# Editing an antibody Fv against a MerR-type domain protein

The target is an HTH merR-type domain-containing protein from Thermotogae, possibly just one domain of it. The site spans several β-strands and neighbouring loops and helices.

Target sequence: MQTGRPVSVQPTKTIPGSFPLQNGFVDISEVARKAGFHCPFMVSRRVWEDVITPDDTARMYGQTESARLWDLMESFRNEALKGRVDKMSFALIVMSGQRRPKLVLLKSHLKEQTDGRRGIVITLPDEN

Starting Fv: VH: QVQLVQSGAEVKKPGASVKVSCRASGYTFEFEVIHWVRQAPGQGLEWMGWSLLNGSLKNYTQKFQGRVTLTTDTSINTAYMELSRLRPDDTAVYYCARNKSDNEVTPDFDPWGQGTLVTVSS VL: QSVLTQPPSASGSPGQSVTISCTGTSNDVGDLDYVSWYQHHPGKAPKLMIYEVSKRPSGVPDRFSGSKSGNTASLTVSGLQAEDEADYYCNSRDSNLNNVFGGGTKLTVL

This is the structural model for those sequences.
């Protein structure tokens, strides 16, 4: 991972196409780069399916994968500014299509890539 | 079975501070969120706030903003609640409790600590 | 202030059923999957009896059941026994994601 200083880039609200599933993870590095993180950045399959993907009711209320991904990046950034990103717990407010939001817990991990660079992986806490 | 073991009873004067500890023990216990709840004599349960074990995010009711400090020491699986500028009406049993869900902050707490009596009197 | 209203007391004879209500001061209780119930004996820690409206943790007898209708959640204790005499609290979240306990109901077994 090339660790770079975050830059002020306005992220897009729209994410093109389906995200590739890679060894049980979804690569969100393009969204992360627009949020100022210049390293490999993945979410687990369960995070993608259970947190990022809106159900039908949430879609009817206007929720999208891209908006939820951006919210995840902002929540991650706010906690990461305190200086720790490995085994770091943070929370994400998710509008589930019910009247009250959910407060979902997430955990970030530093993982070494096969080329020796380090990236960020986001999981649910019960994924180990 | 997982247990939460709290520090012992405290007697304090008005204006002092108290720090209650809550240590998780058990063969496979891990927790992400600890809640704090108190019960004054003759009163109901009152939720105070929660904190993350492995993060800095905390939430307190407005009533306790500025007086409560929630901290953790992950090396010994311990959460702390410190209440400052104590008043006689802070006399209560203080409980810690584990957020039952691993993946969501919810109103479901299991297990609870045994409680810590804090008495504030001159 | 609590936004969850419970009757201050309830009573029943051994073997009977008793239902304790928990009514939101807004419509949000009826639209949420997150209502929990706690049993509290003096001198002991509270015990989770029901979560997510109607689910029982392992080790809680099936004579404890939960339900909701509209803005009101209910805890029903059937086959009432002497040890069920305790304070019972509902708990949910308000619109700011803070946890809120009801005022509590003292259940007396006659």

Binder residues are marked HC (heavy chain) or LC (light chain), and unmarked residues belong to the target. Numbering is sequential along each chain. All structures and binding effects are computed rather than measured, and may be mistaken. Each mutant is built on the parent, the best design so far.

## 1. HC S56G, HC N103E, LC N98Q

In the parent, HC S56 hydrogen-bonds to E79 and K82, and HC N103 to D126 and the L105 backbone. LC N98 has no stable contact.

These edits seem to diminish predicted affinity greatly. No reliable binding orientation emerges. Glycine lacks serine's hydroxyl, and glutamate may repel D126, but the effects cannot be separated.

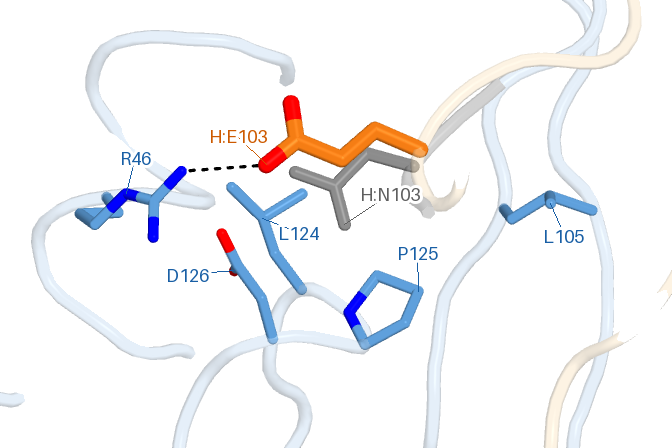
HC N103E near target L105 and D126, with the old side chain gray, the new one orange and target residues blue. Only one of the repeated predictions is pictured each time, with dashes for its possible hydrogen bonds; the discussion ignores those that don't recur across predictions.

## 2. HC N103W, HC E104D, LC R93Q

HC N103 rests against L124, P125 and D126, and HC E104 against K102. LC R93 makes a backbone hydrogen bond to R100.

The prediction is a large regression from the parent. The Fv cannot be placed with confidence, possibly because tryptophan crowds the loop that asparagine fits.

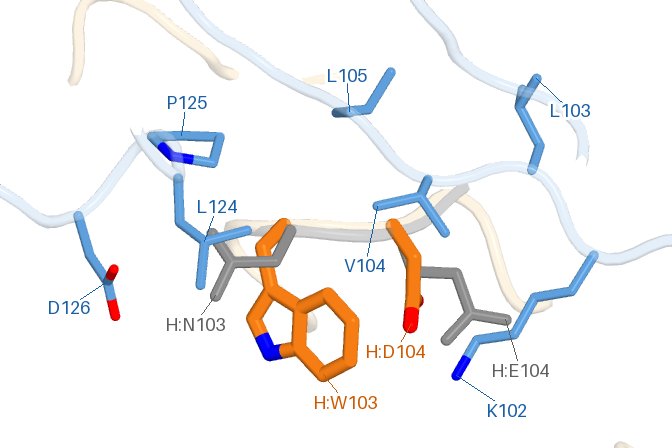
HC N103W and HC E104D near target K102, L105 and D126.

## 3. LC S95E

LC S95, in CDR-L3, only grazes R100.

On a first reading, the edit seems to help modelled binding, and this mutant becomes the parent. Glutamate also only grazes R100, so longer-range charge attraction is a plausible explanation. Elsewhere, HC N54 gains a backbone bond to R84 and HC L57 meets A91, while HC N103 loses P125 and LC L97 loses L103.

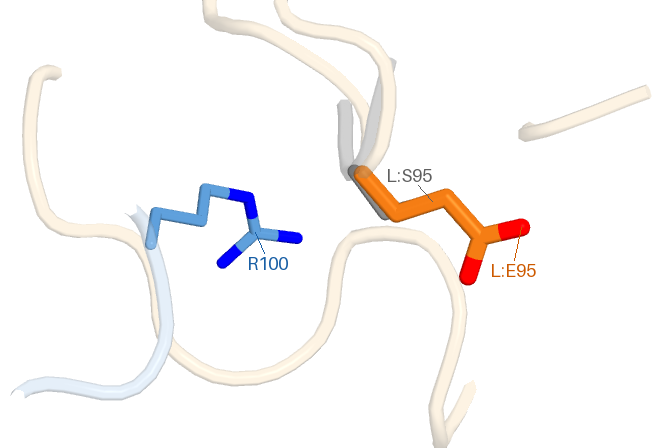
LC S95E beside target R100.

## 4. LC G30N, LC R93A, LC E95S

LC G30 brushes R99 and R100, and LC E95 brushes R100. LC R93 hydrogen-bonds to R100 and the P101 backbone.

In this mutant, predicted recognition is far poorer than in the parent. The Fv shifts, asparagine makes no lasting contact, and alanine and serine merely skim R100 and P101. A looser hold on this loop may be responsible.

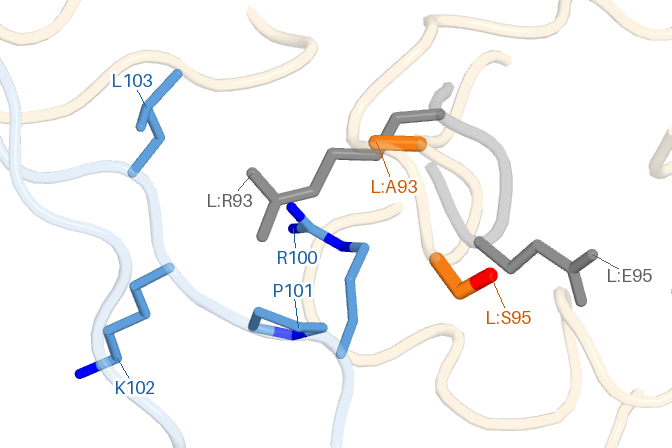
LC R93A and LC E95S near target R100 and P101.

## 5. LC R93L

LC R93 bonds to R100 through its backbone and to P101 through its side chain.

The edit seems to reduce computed affinity sharply. Leucine lies against P101, both bonds disappear, and the Fv docks differently. This position may suit a polar side chain better than a hydrophobic one.

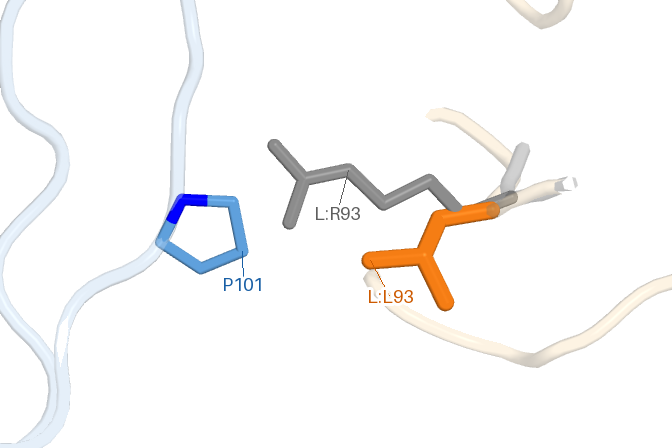
LC R93L beside target P101, with the old binder superimposed on the new pose.

## 6. HC L52Y, HC S56R, HC E104R

HC L52 sits against S89 and F90, HC S56 bonds to E79 and K82, and HC E104 touches K102.

The computed result is a steep step back from the parent. No dependable complex is found. The arginines may repel K82 and K102, and tyrosine may be too bulky.

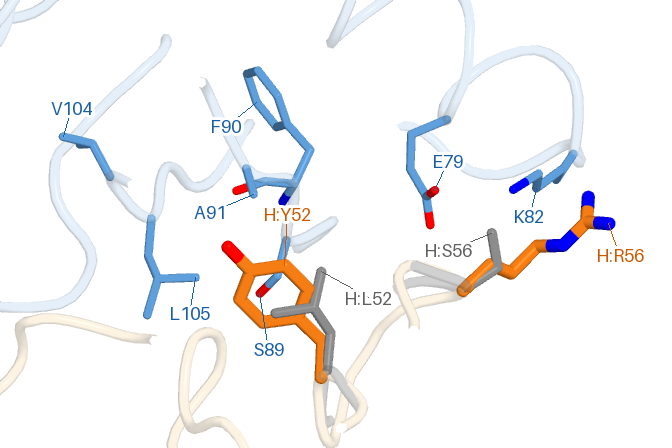
HC S56R and HC L52Y near target E79, K82, S89 and F90, overlaid on the parent's pose.

## 7. HC N54Y

HC N54, in CDR-H2, hydrogen-bonds to R84 and pairs backbone to backbone with S89.

The edit appears to hurt predicted binding. Tyrosine loses those bonds and scarcely reaches S89. Packing rearranges, and HC S56 loses its backbone bond to E79, suggesting that compact asparagine helps seat the loop.

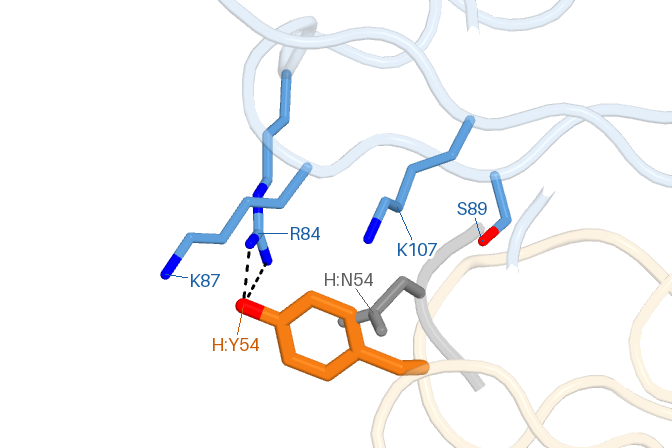
HC N54Y near target R84, K87 and S89.

## 8. HC G55S, HC L57I, LC R93S

HC G55 lightly touches E79 and S89, HC L57 rests on A91, and LC R93 bonds to R100 and P101.

Modelled recognition improves over the parent, and all three edits are carried forward. HC S55 hydrogen-bonds to E79 and the S89 backbone, HC I57 meets F90, and LC S93 keeps the backbone bond to R100. HC F31 settles against K87, K107 and H109, although HC N54 loses its backbone bond to R84. The HC S55 hydroxyl plausibly helps by bridging helix and strand, but no edit is tested alone.

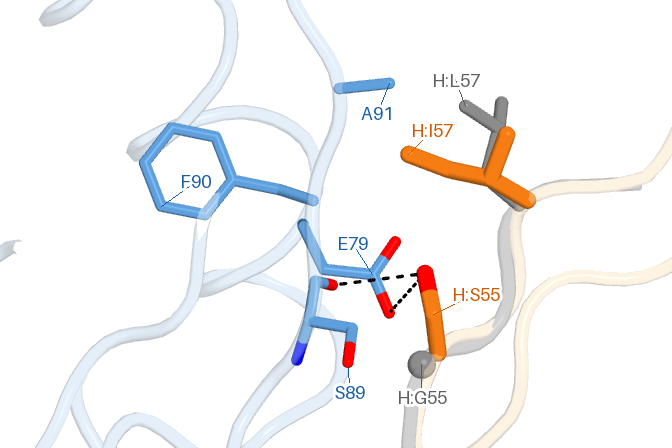
HC G55S and HC L57I near target E79, S89, F90 and A91.

## 9. HC I57L, HC N103Y, LC E95S

HC I57 contacts F90, HC N103 bonds to L105 and D126, and LC E95 skims R100 and P101.

Together the edits seem to weaken expected affinity severely. Tyrosine keeps the backbone pairing with L105 but loses D126. Leucine covers F90 and A91, while serine grazes only P101. HC E104 gains a salt bridge to K102, but HC F31 leaves K87 and H109. Losing the D126 bonds and the light-chain charge could both contribute.

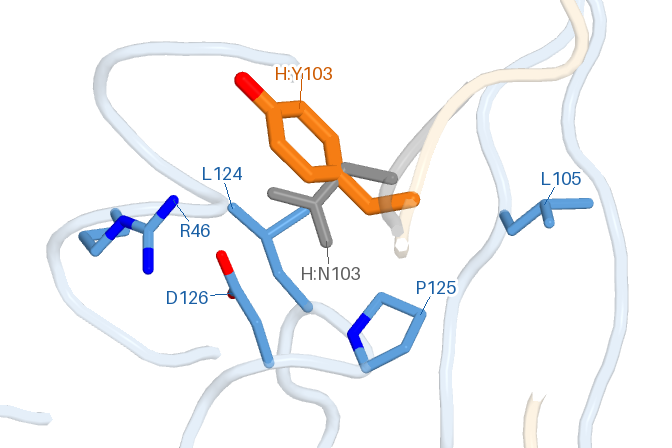
HC N103Y near target L105, L124, P125 and D126.

## 10. HC W50M, HC I57W, LC G30E

HC W50 lies against L103 and HC I57 against F90, while LC G30 brushes R100.

The prediction falls far below the parent. The Fv adopts another orientation, with methionine disengaged, the new tryptophan on I93 and glutamate grazing R99. Relocating aromatic bulk probably spoils the fit to the strands.

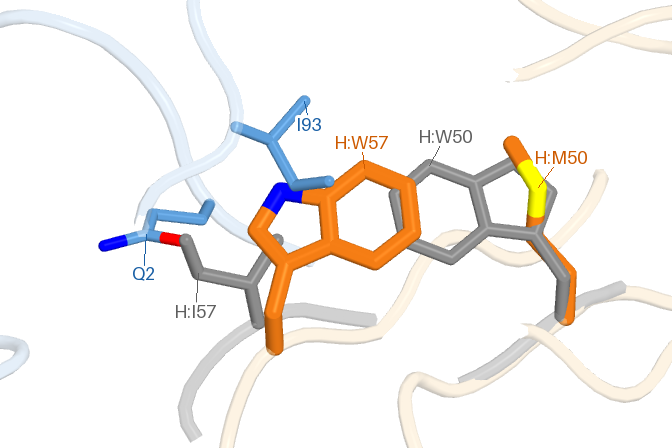
HC I57W and HC W50M with target Q2 and I93, the old binder superimposed on the new pose.

## 11. HC S56K, HC D102G, LC Y34L

HC S56 bonds to E79 and K82, HC D102 touches the like-charged D126, and LC Y34 just reaches K102.

The combination looks very harmful to modelled binding. Its orientation is uncertain, so contacts offer no explanation. Lysine might repel K82, and glycine might loosen CDR-H3.

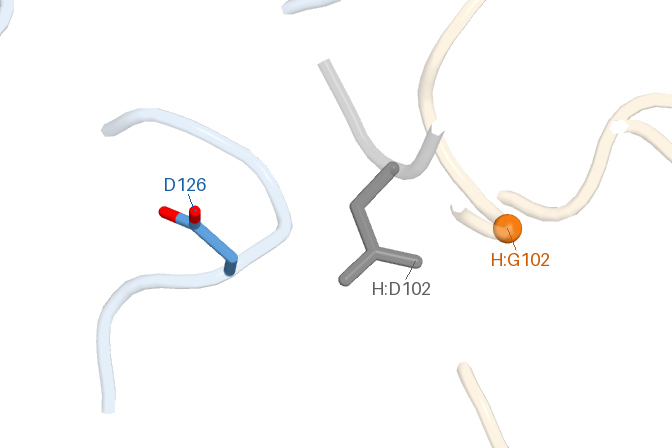
HC D102G beside target D126, overlaid on the parent's pose.

## 12. LC E95L

LC E95 makes glancing contact with R100 and P101.

Predicted recognition is poorer than in the parent. Leucine brushes only P101, while LC L97 gains I93 and HC F31 loses H109. Glutamate now outperforms both serine and leucine, which supports a role for negative charge near R100.

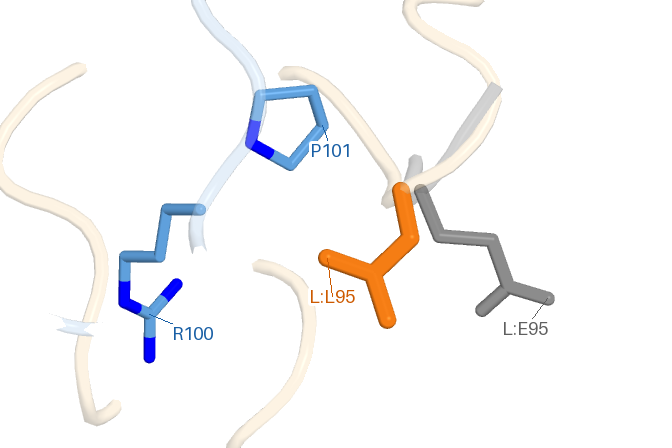
LC E95L beside target R100 and P101.

## 13. HC F31D, HC L52H, HC N54Q

HC F31 rests on K87, K107 and H109, and HC L52 on S89, F90 and L105. HC N54 bonds to R84 and S89.

These edits seem to lower computed affinity greatly. Aspartate forms a salt bridge with K107 and touches P125, but histidine retains only L105 and glutamine disengages. Neighbouring bonds to S89 and E79 also vanish. The new charge pair apparently cannot offset a loosened CDR-H2.

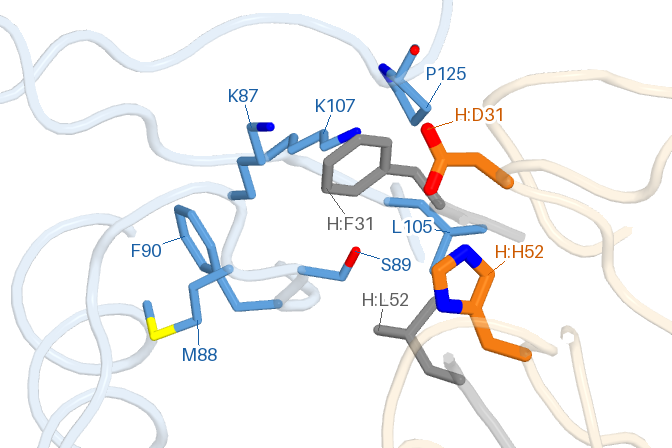
HC F31D and HC L52H near target K87, S89, L105 and K107.

## 14. HC E30L, HC W50Y, HC D102F

HC E30 grazes S89, HC W50 contacts L103, and HC D102 adjoins D126.

The modelled outcome is a major regression from the parent. Without a trustworthy complex the cause is unclear, though reduced cover of L103 and crowding at D126 are candidates.

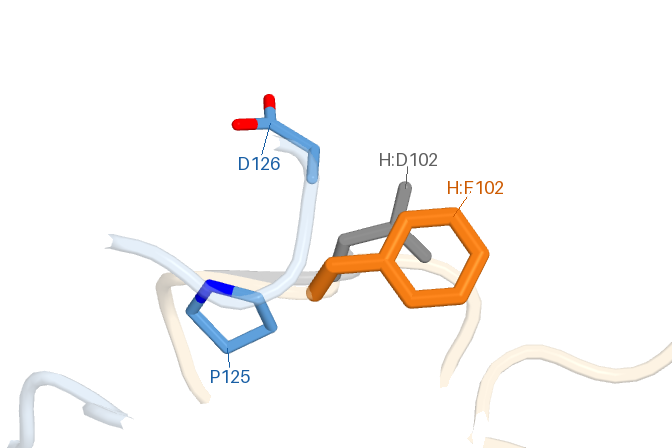
HC D102F near target P125 and D126, overlaid on the parent's pose.

## 15. HC D102N

HC D102, in CDR-H3, holds its negative charge close to D126.

The edit seems neutral for predicted binding, and the parent is retained. Asparagine preserves the contact without the charge, which suggests that the repulsion costs little.

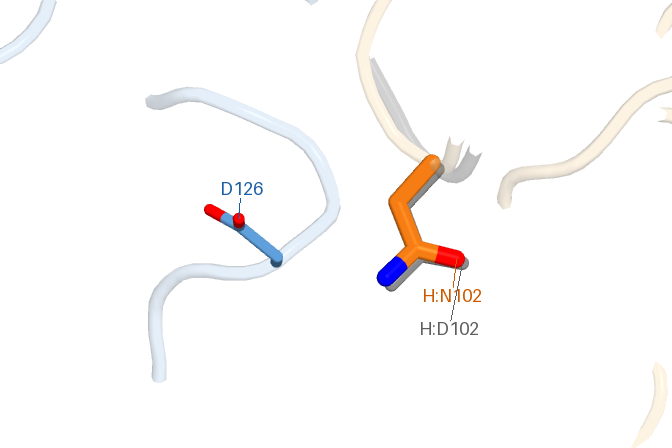
HC D102N beside target D126.

## 16. HC L52W

HC L52 nestles against S89, F90 and L105.

Computed recognition is much poorer than in the parent. Tryptophan touches the same residues, but the Fv shifts. HC F31 loses K87 and H109, and HC V33 loses L105. The larger side chain probably wedges the surfaces apart.

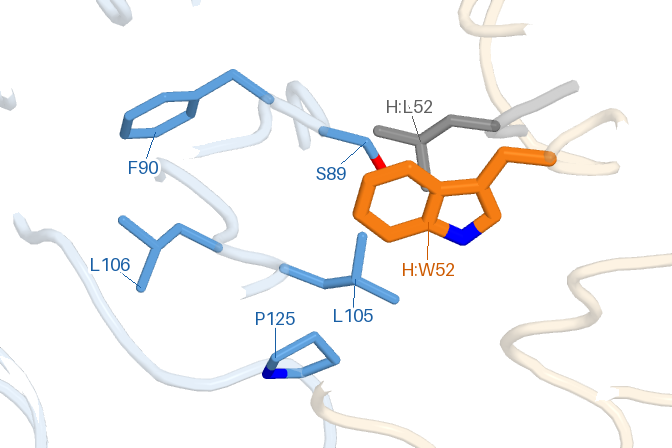
HC L52W near target S89, F90 and L105.

## The resulting design

Mutant 8 is the best overall and is predicted to bind better than the starting Fv. It carries HC G55S, HC L57I, LC R93S and the inherited LC S95E.

Final Fv: VH: QVQLVQSGAEVKKPGASVKVSCRASGYTFEFEVIHWVRQAPGQGLEWMGWSLLNSSIKNYTQKFQGRVTLTTDTSINTAYMELSRLRPDDTAVYYCARNKSDNEVTPDFDPWGQGTLVTVSS VL: QSVLTQPPSASGSPGQSVTISCTGTSNDVGDLDYVSWYQHHPGKAPKLMIYEVSKRPSGVPDRFSGSKSGNTASLTVSGLQAEDEADYYCNSSDENLNNVFGGGTKLTVL

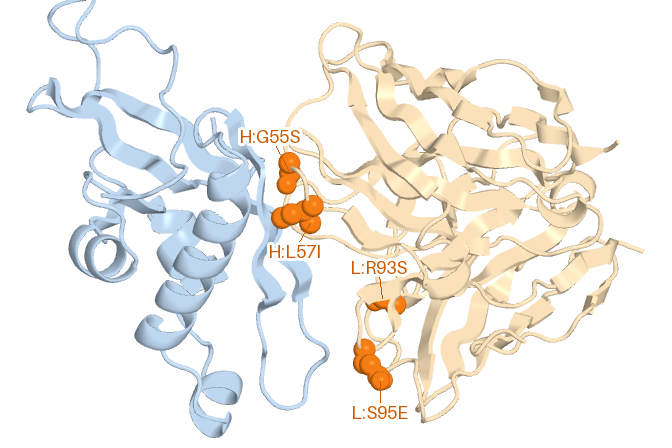
The final complex, with the target pale blue, the binder pale orange and side chains changed from the start as orange spheres.

## What this target wants

The predictions favor compact polar residues in CDR-H2, where HC N54, HC S55 and HC S56 form a hydrogen-bond network with E79, K82, R84 and S89. In CDR-H3, HC N103 and HC V105 pair with the backbones of L105 and L103, and the asparagine also bonds to D126.

Around these bonds, the favored design has closely fitted hydrophobic groups: aromatic HC F31 on K87, K107 and H109, aromatic HC W50 on L103, and aliphatic HC L52 and HC I57 on F90. Near R100, it keeps a backbone bond from serine at LC 93 and a negative charge at LC 95.

Single edits argue against bulky rings at HC 52 and HC 54, and against leucine at LC 93 or LC 95, whereas HC 102 accepts aspartate or asparagine. The predictions also favor leaving HC W50, HC S56 and HC N103 alone, although that evidence comes only from combined edits.